Engineer: The target is a ferric uptake regulator family protein from Butyrivibrio: MSNEFVISLLKDKGFRITKQRKLIIDIILSSDGASCKEIYHKVSAKDKTVGSATVYRMIRLLEDIGVLKHVDMIALQGR

The starting antibody Fv, numbered sequentially along its heavy (HC) and light (LC) chains, is: VH: QVQLVQSGAEVKKPGASVKVSCKASGYTFTNYNIHWVRQAPGQGLEWMGYIIIGFDSTKYNEKFRGKATMTSDTSASTAYMELSSLRSDDTAVYYCARSDIPTTIMDYWGQGTTVTVSS VL: DIVMTQSPSTLSASVGDRVTITCKASQDIYDMLAWYQQKPGKAPKLLISDAYILQSGVPSRFSGSGSGTEFTLTISSLQPDDFATYFCQQDTSSPVTFGQGTKLEIK

Analyst: Every structure and effect on binding here comes from computation, not experiment.

Engineer: I only have budget for candidates that improve binding. Does HC Ser57→Val qualify?

Analyst: It qualifies; predicted binding goes up, making this the current lead. Serine hydrogen-bonds to the backbone of target Asp64 and rests against target Ile65. Valine gives up the bond but stays on Ile65, which suggests that a nonpolar partner for that isoleucine is worth more.

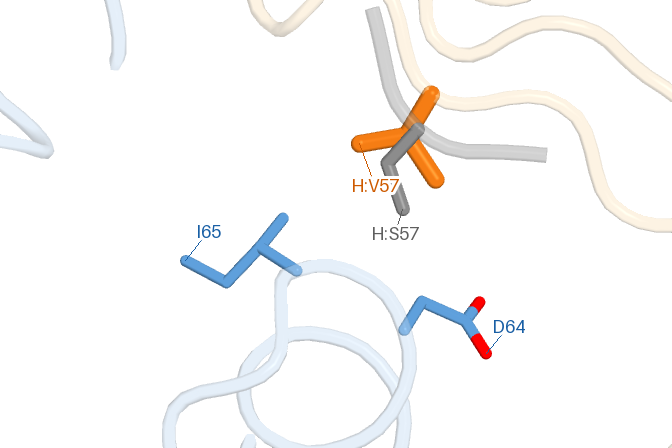
HC Ser57→Val beside target Asp64 and Ile65, with the old side chain gray, the new one orange and target residues blue. In every panel, a dashed line is a polar contact in that particular model; the text goes by what most predictions agree on, which may be fewer bonds.

Engineer: Does HC Phe55→Val tend to improve or spoil binding?

Analyst: It tends to spoil it, by prediction. The phenylalanine lies against target Leu10, Lys13 and Ile65, whereas the valine candidate cannot be placed reliably. Valine may be too small to span those residues.

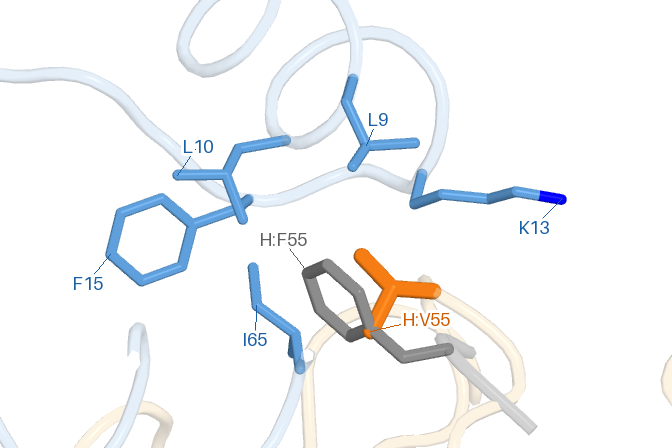
HC Phe55→Val with target Leu10, Lys13, Phe15 and Ile65.

Engineer: Is HC Gly54→Tyr better, worse or the same as the current lead?

Analyst: Worse, as modelled. Glycine only grazes target Lys13, while tyrosine presses against target Lys13 and Gly14 and hydrogen-bonds to their backbones. HC Pro102 loses contact with target Phe15, however, so accommodating the ring may cost more than it gains.

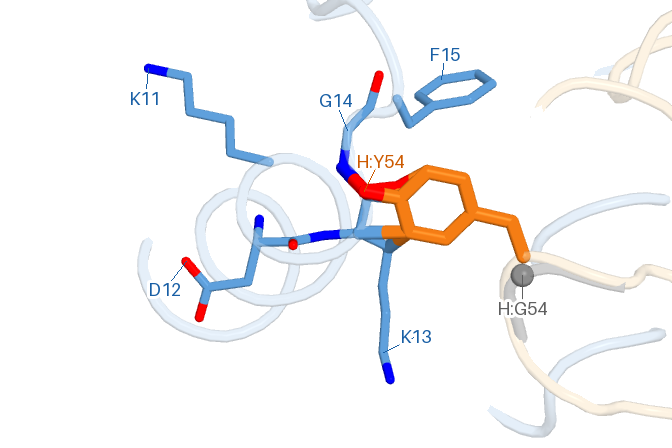
HC Gly54→Tyr near target Lys13, Gly14 and Phe15.

Engineer: What's the binding outcome of LC Thr92→Leu?

Analyst: A predicted improvement, so it joins the current lead. Threonine, in CDR-L3, hardly reaches target Arg60. Leucine hydrogen-bonds to that arginine through the backbone and settles against target Tyr56. Covering the aromatic ring plausibly helps, even though HC Pro102 again leaves target Phe15.

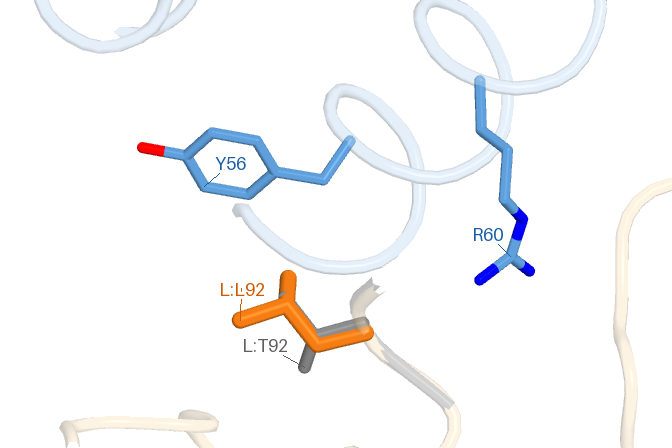
LC Thr92→Leu with target Tyr56 and Arg60.

Engineer: Are HC Ile52→Arg, Val57→Leu and Lys59→Arg together likely to strengthen binding?

Analyst: No, they are expected to weaken it. Both arginines form salt bridges with target Asp64, where the old residues simply packed, and HC Leu57 stays on target Ile65. But HC Arg52, now touching target Leu61, also sits close to target Arg60. Repulsion is a possible cause, though no change is isolated.

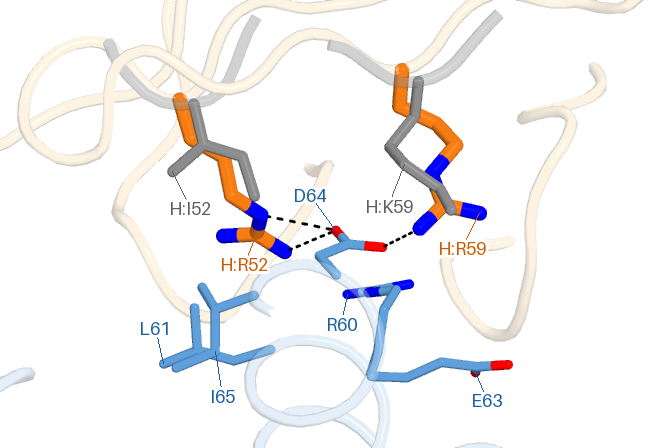
HC Ile52→Arg and Lys59→Arg near target Arg60, Leu61 and Asp64.

Engineer: Evaluate HC Phe55→Trp and Pro102→Phe with LC Met32→Trp: better binder, worse binder or equivalent?

Analyst: A far worse binder, by prediction. In the current lead, HC Phe55 meets target Leu10, Lys13 and Ile65; HC Pro102 meets target Arg57, Arg60 and Leu61; and LC Met32 meets target Ala53 and Arg57. Three larger aromatic side chains may overcrowd these sites, but there is no trustworthy structure to check.

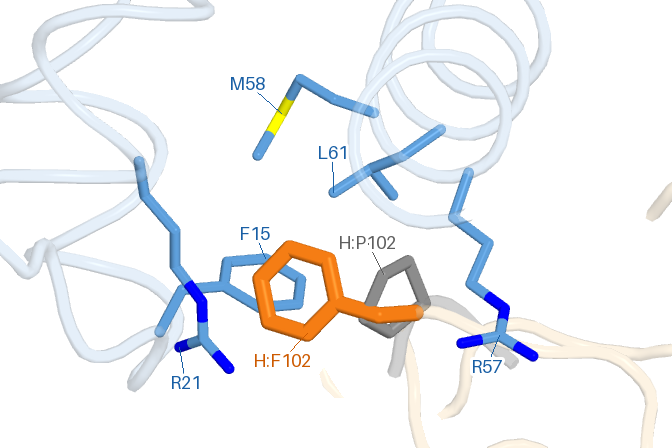
HC Pro102→Phe among target Phe15, Arg57, Met58 and Leu61.

Engineer: Does LC Met32→Leu qualify for my budget?

Analyst: It doesn't; computed binding goes down. Both side chains touch target Ala53 and Arg57, so the local contacts don't explain the drop. Elsewhere, HC Ile52 comes away from target Asp64.

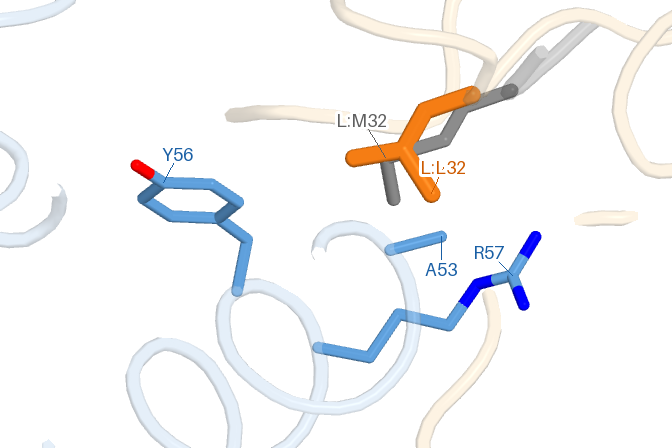
LC Met32→Leu beside target Ala53, Tyr56 and Arg57.

Engineer: Does LC Tyr30→Asn tend to help binding or spoil it?

Analyst: It seems to do neither in the predictions, and the current lead stands. Tyrosine, in CDR-L1, leans on target Tyr56 and hydrogen-bonds to it, while asparagine merely brushes target Ser52 and Tyr56. Those tyrosine contacts apparently add little.

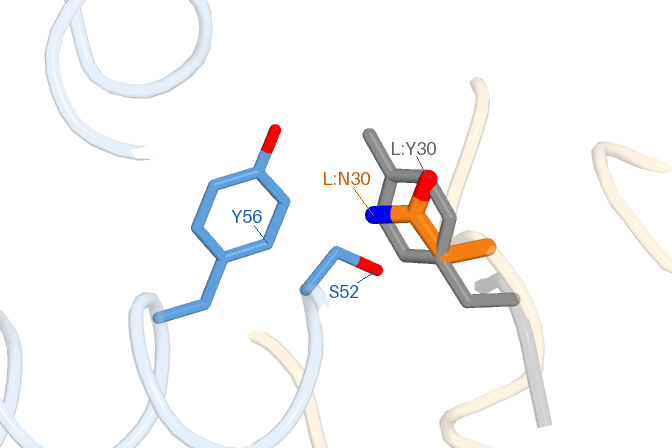
LC Tyr30→Asn with target Ser52 and Tyr56.

Engineer: Is HC Gly54→Leu better, worse or the same?

Analyst: Better, as computed, and it is carried forward. Where glycine offers almost nothing, leucine covers target Lys13, Gly14 and Phe15. HC Phe55 also gains target Phe15, and HC Ile52 trades target Asp64 for Leu61, although HC Pro102 slips off target Arg57 and Leu61. An aliphatic side chain seems to fit this target loop better than tyrosine's longer, polar-tipped one.

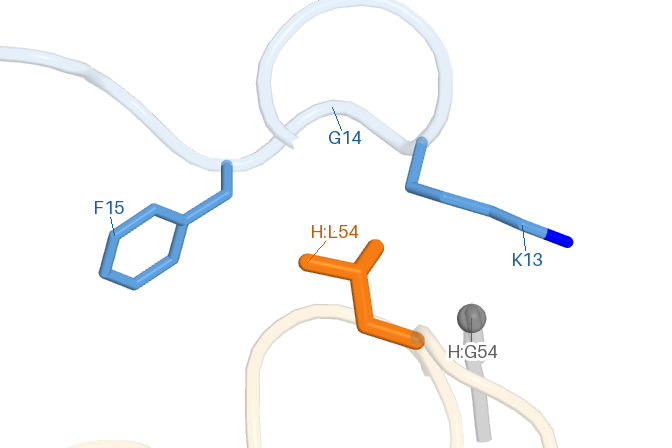
HC Gly54→Leu beside target Lys13, Gly14 and Phe15.

Engineer: What's the outcome of HC Ile101→Leu with LC Tyr30→Phe and Ser93→Met?

Analyst: No meaningful shift in predicted binding, so none is kept. HC Leu101 contacts target Phe15 and Leu61 just as isoleucine does. LC Phe30 lies against target Ser52 and Tyr56 without the hydrogen bond, and LC Met93, like serine, scarcely meets target Arg60. A new salt bridge from HC Lys59 to target Asp64 and restored HC Pro102 packing bring no net gain.

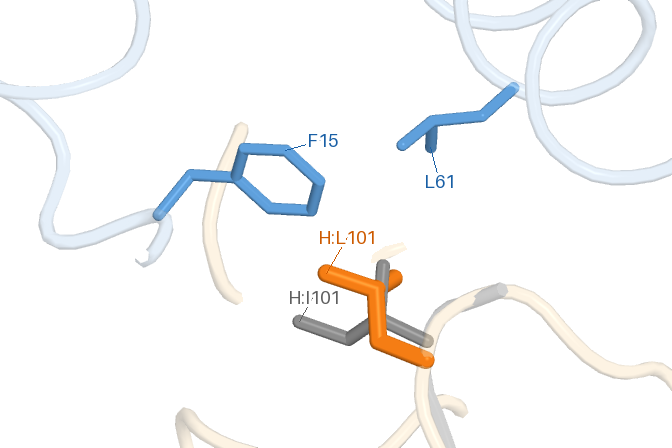
HC Ile101→Leu with target Phe15 and Leu61.

Engineer: Is LC Asp31→Lys likely to strengthen binding?

Analyst: No, it is predicted to be neutral, and aspartate stays. Aspartate only skims target Ala53, and lysine makes no lasting contact, though HC Pro102 regains target Arg57 and Leu61. The position is probably too peripheral for its charge to matter.

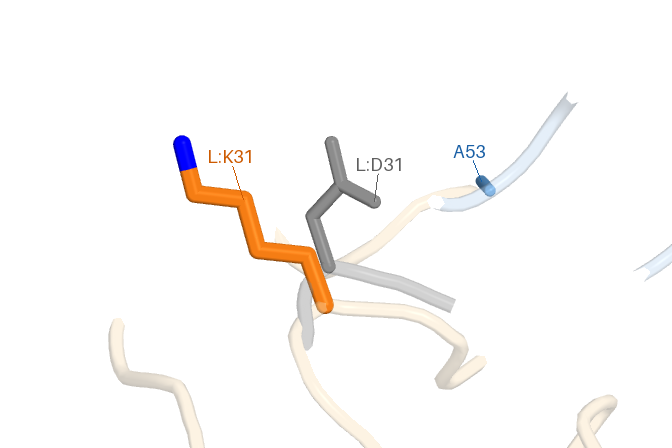
LC Asp31→Lys near target Ala53.

Engineer: Evaluate HC Lys59→Arg with LC Tyr30→Phe and Asp91→Pro.

Analyst: A worse binder, as modelled. HC Arg59 adds a hydrogen bond to the backbone of target Asp64, and LC Phe30 drops the one to target Tyr56. LC Pro91 keeps a backbone bond to target Arg60 but forfeits aspartate's salt bridges to target Arg57 and Arg60. Those arginines also lose contacts with LC Met32 and HC Pro102, respectively. The missing negative charge is my main suspect, though the changes come together.

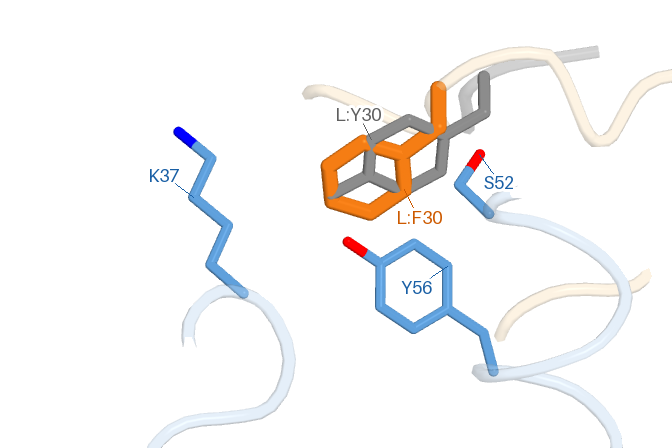
LC Tyr30→Phe with target Lys37, Ser52 and Tyr56.

Engineer: Does LC Met32→Asn earn a place in the budget?

Analyst: It doesn't; predicted binding falls. Methionine here touches target Ala53, Tyr56 and Arg57. Asparagine misses Arg57, and LC Tyr30 loses its hydrogen bond to target Tyr56. Since leucine also does worse, methionine's length and flexibility may matter along with its nonpolar character.

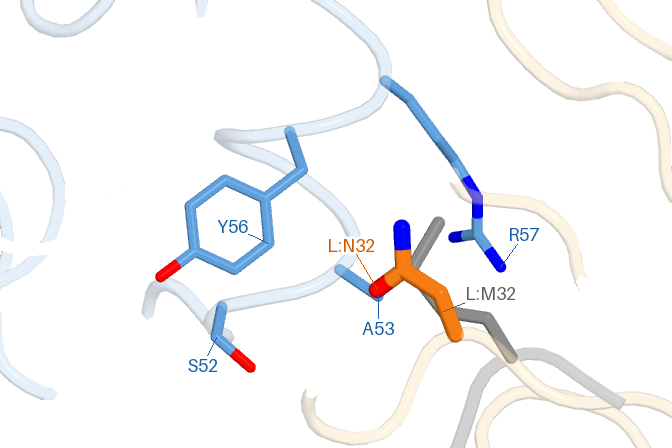
LC Met32→Asn beside target Ala53, Tyr56 and Arg57.

Engineer: Does HC Pro102→Leu with LC Tyr30→Phe and Ser93→Lys tend to improve or spoil binding?

Analyst: It tends to improve it, by prediction, and all three enter the current lead. HC Leu102, in CDR-H3, retains proline's backbone bond to target Arg60 and adds packing against target Phe15, Arg57, Met58 and Leu61, while HC Ile101 leaves that last residue. LC Phe30 rests on target Ser52 and Tyr56 without a hydrogen bond, and LC Lys93 remains at the fringe of target Arg60. Filling the largely nonpolar patch is a plausible explanation, but no single change can take the credit.

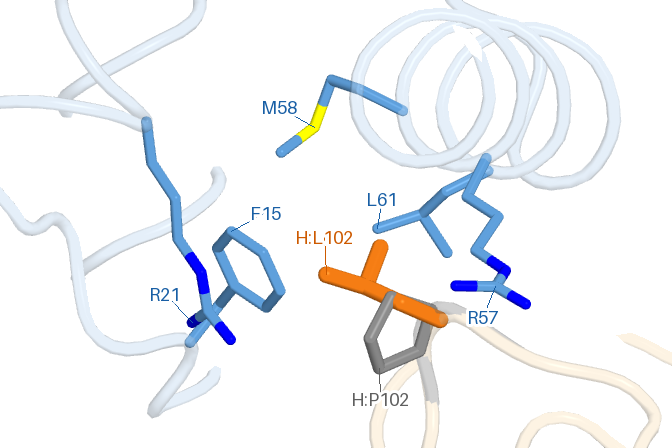
HC Pro102→Leu among target Phe15, Arg57, Met58 and Leu61.

Engineer: Is the candidate with HC Leu54→Phe, Lys59→Arg and Thr103→Ile better, worse or the same?

Analyst: Far worse, as computed. HC Phe54 still covers target Lys13 through Phe15, HC Ile103 still meets target Arg57, and HC Arg59 adds a salt bridge to target Asp64. HC Leu102 loses target Arg57, but the contacts neither explain so large a drop nor identify a culprit.

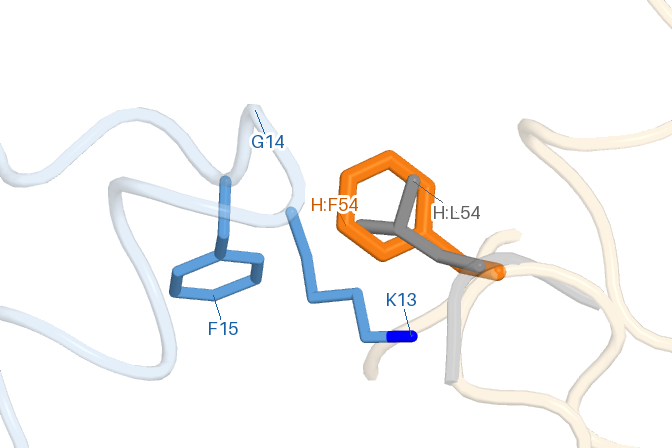
HC Leu54→Phe beside target Lys13, Gly14 and Phe15.

Engineer: What's the binding outcome of HC Thr58→Ala?

Analyst: No meaningful shift is predicted, so threonine stays. Although the position lies in CDR-H2, neither side chain engages the target consistently.

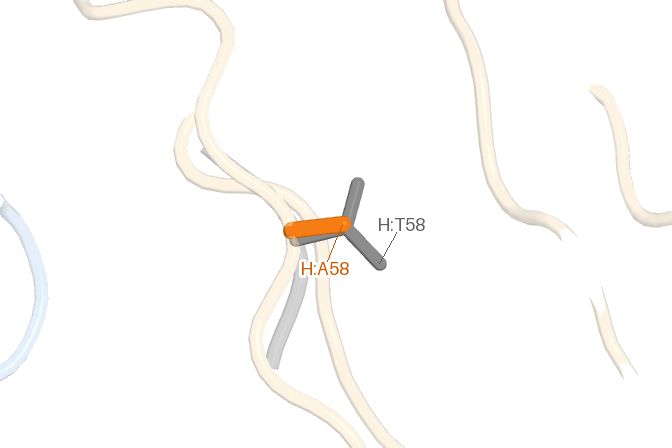
HC Thr58→Ala, with no target residue close enough to draw.

Engineer: Is HC Phe55→Ile likely to strengthen binding?

Analyst: No, it is expected to weaken it greatly. Phenylalanine spans target Leu10, Lys13, Phe15 and Ile65, and isoleucine keeps only Lys13. HC Ile52 and Leu102 lose packing too, and new contacts elsewhere with target Arg60 and Asp64 don't compensate. As with valine, a smaller branched side chain seems unable to replace the ring.

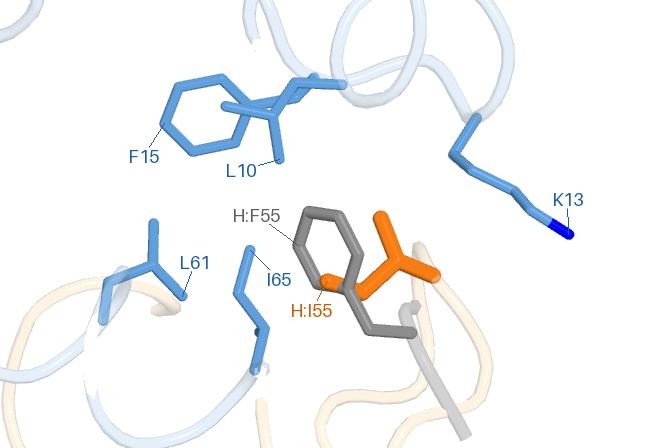
HC Phe55→Ile with target Leu10, Lys13, Phe15 and Ile65.

Engineer: Which candidate is best overall?

Analyst: The current lead, carrying HC Gly54→Leu, Ser57→Val and Pro102→Leu with LC Tyr30→Phe, Thr92→Leu and Ser93→Lys. It is predicted to bind far better than the start, with a confidently modelled interface. Its sequence is: VH: QVQLVQSGAEVKKPGASVKVSCKASGYTFTNYNIHWVRQAPGQGLEWMGYIIILFDVTKYNEKFRGKATMTSDTSASTAYMELSSLRSDDTAVYYCARSDILTTIMDYWGQGTTVTVSS VL: DIVMTQSPSTLSASVGDRVTITCKASQDIFDMLAWYQQKPGKAPKLLISDAYILQSGVPSRFSGSGSGTEFTLTISSLQPDDFATYFCQQDLKSPVTFGQGTKLEIK

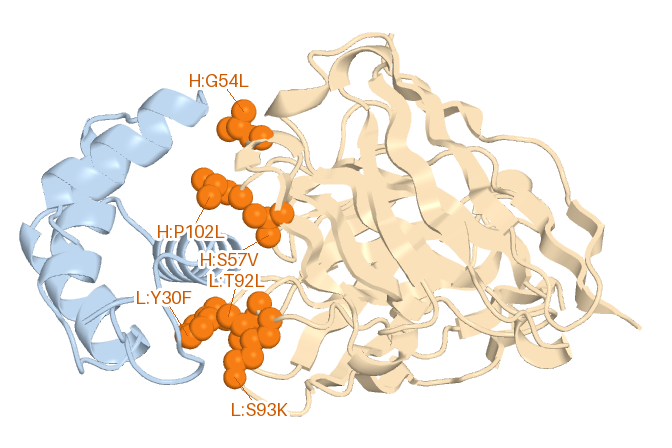
The final complex, with the target pale blue, the binder pale orange and side chains that differ from the start as orange spheres.

Engineer: What does this target want from a binder?

Analyst: The predictions favor nonpolar coverage of the surface around target Leu10, Phe15, Leu61 and Ile65. That means phenylalanine at HC 55, flanked by leucine at HC 54 and valine at HC 57, and probably leucine at HC 102, though its evidence comes from a combination. Around target Tyr56 and Arg57, they favor leucine at LC 92 and methionine at LC 32. The best candidate also retains LC Asp50 opposite target Arg57, LC Asp91 opposite target Arg57 and Arg60, and a hydrogen bond from HC Tyr50 to target Asp64. LC 30, LC 31 and HC 58 look tolerant.

They disfavor smaller branched residues at HC 55, tyrosine at HC 54, and leucine or asparagine at LC 32. More tentatively, the combinations argue against enlarging several interface residues at once, removing LC Asp91, or putting arginine at HC 52, close to target Arg60. Every candidate with HC Arg59 also fares worse, always alongside other changes, so an extra salt bridge or hydrogen bond is no guarantee of better predicted binding.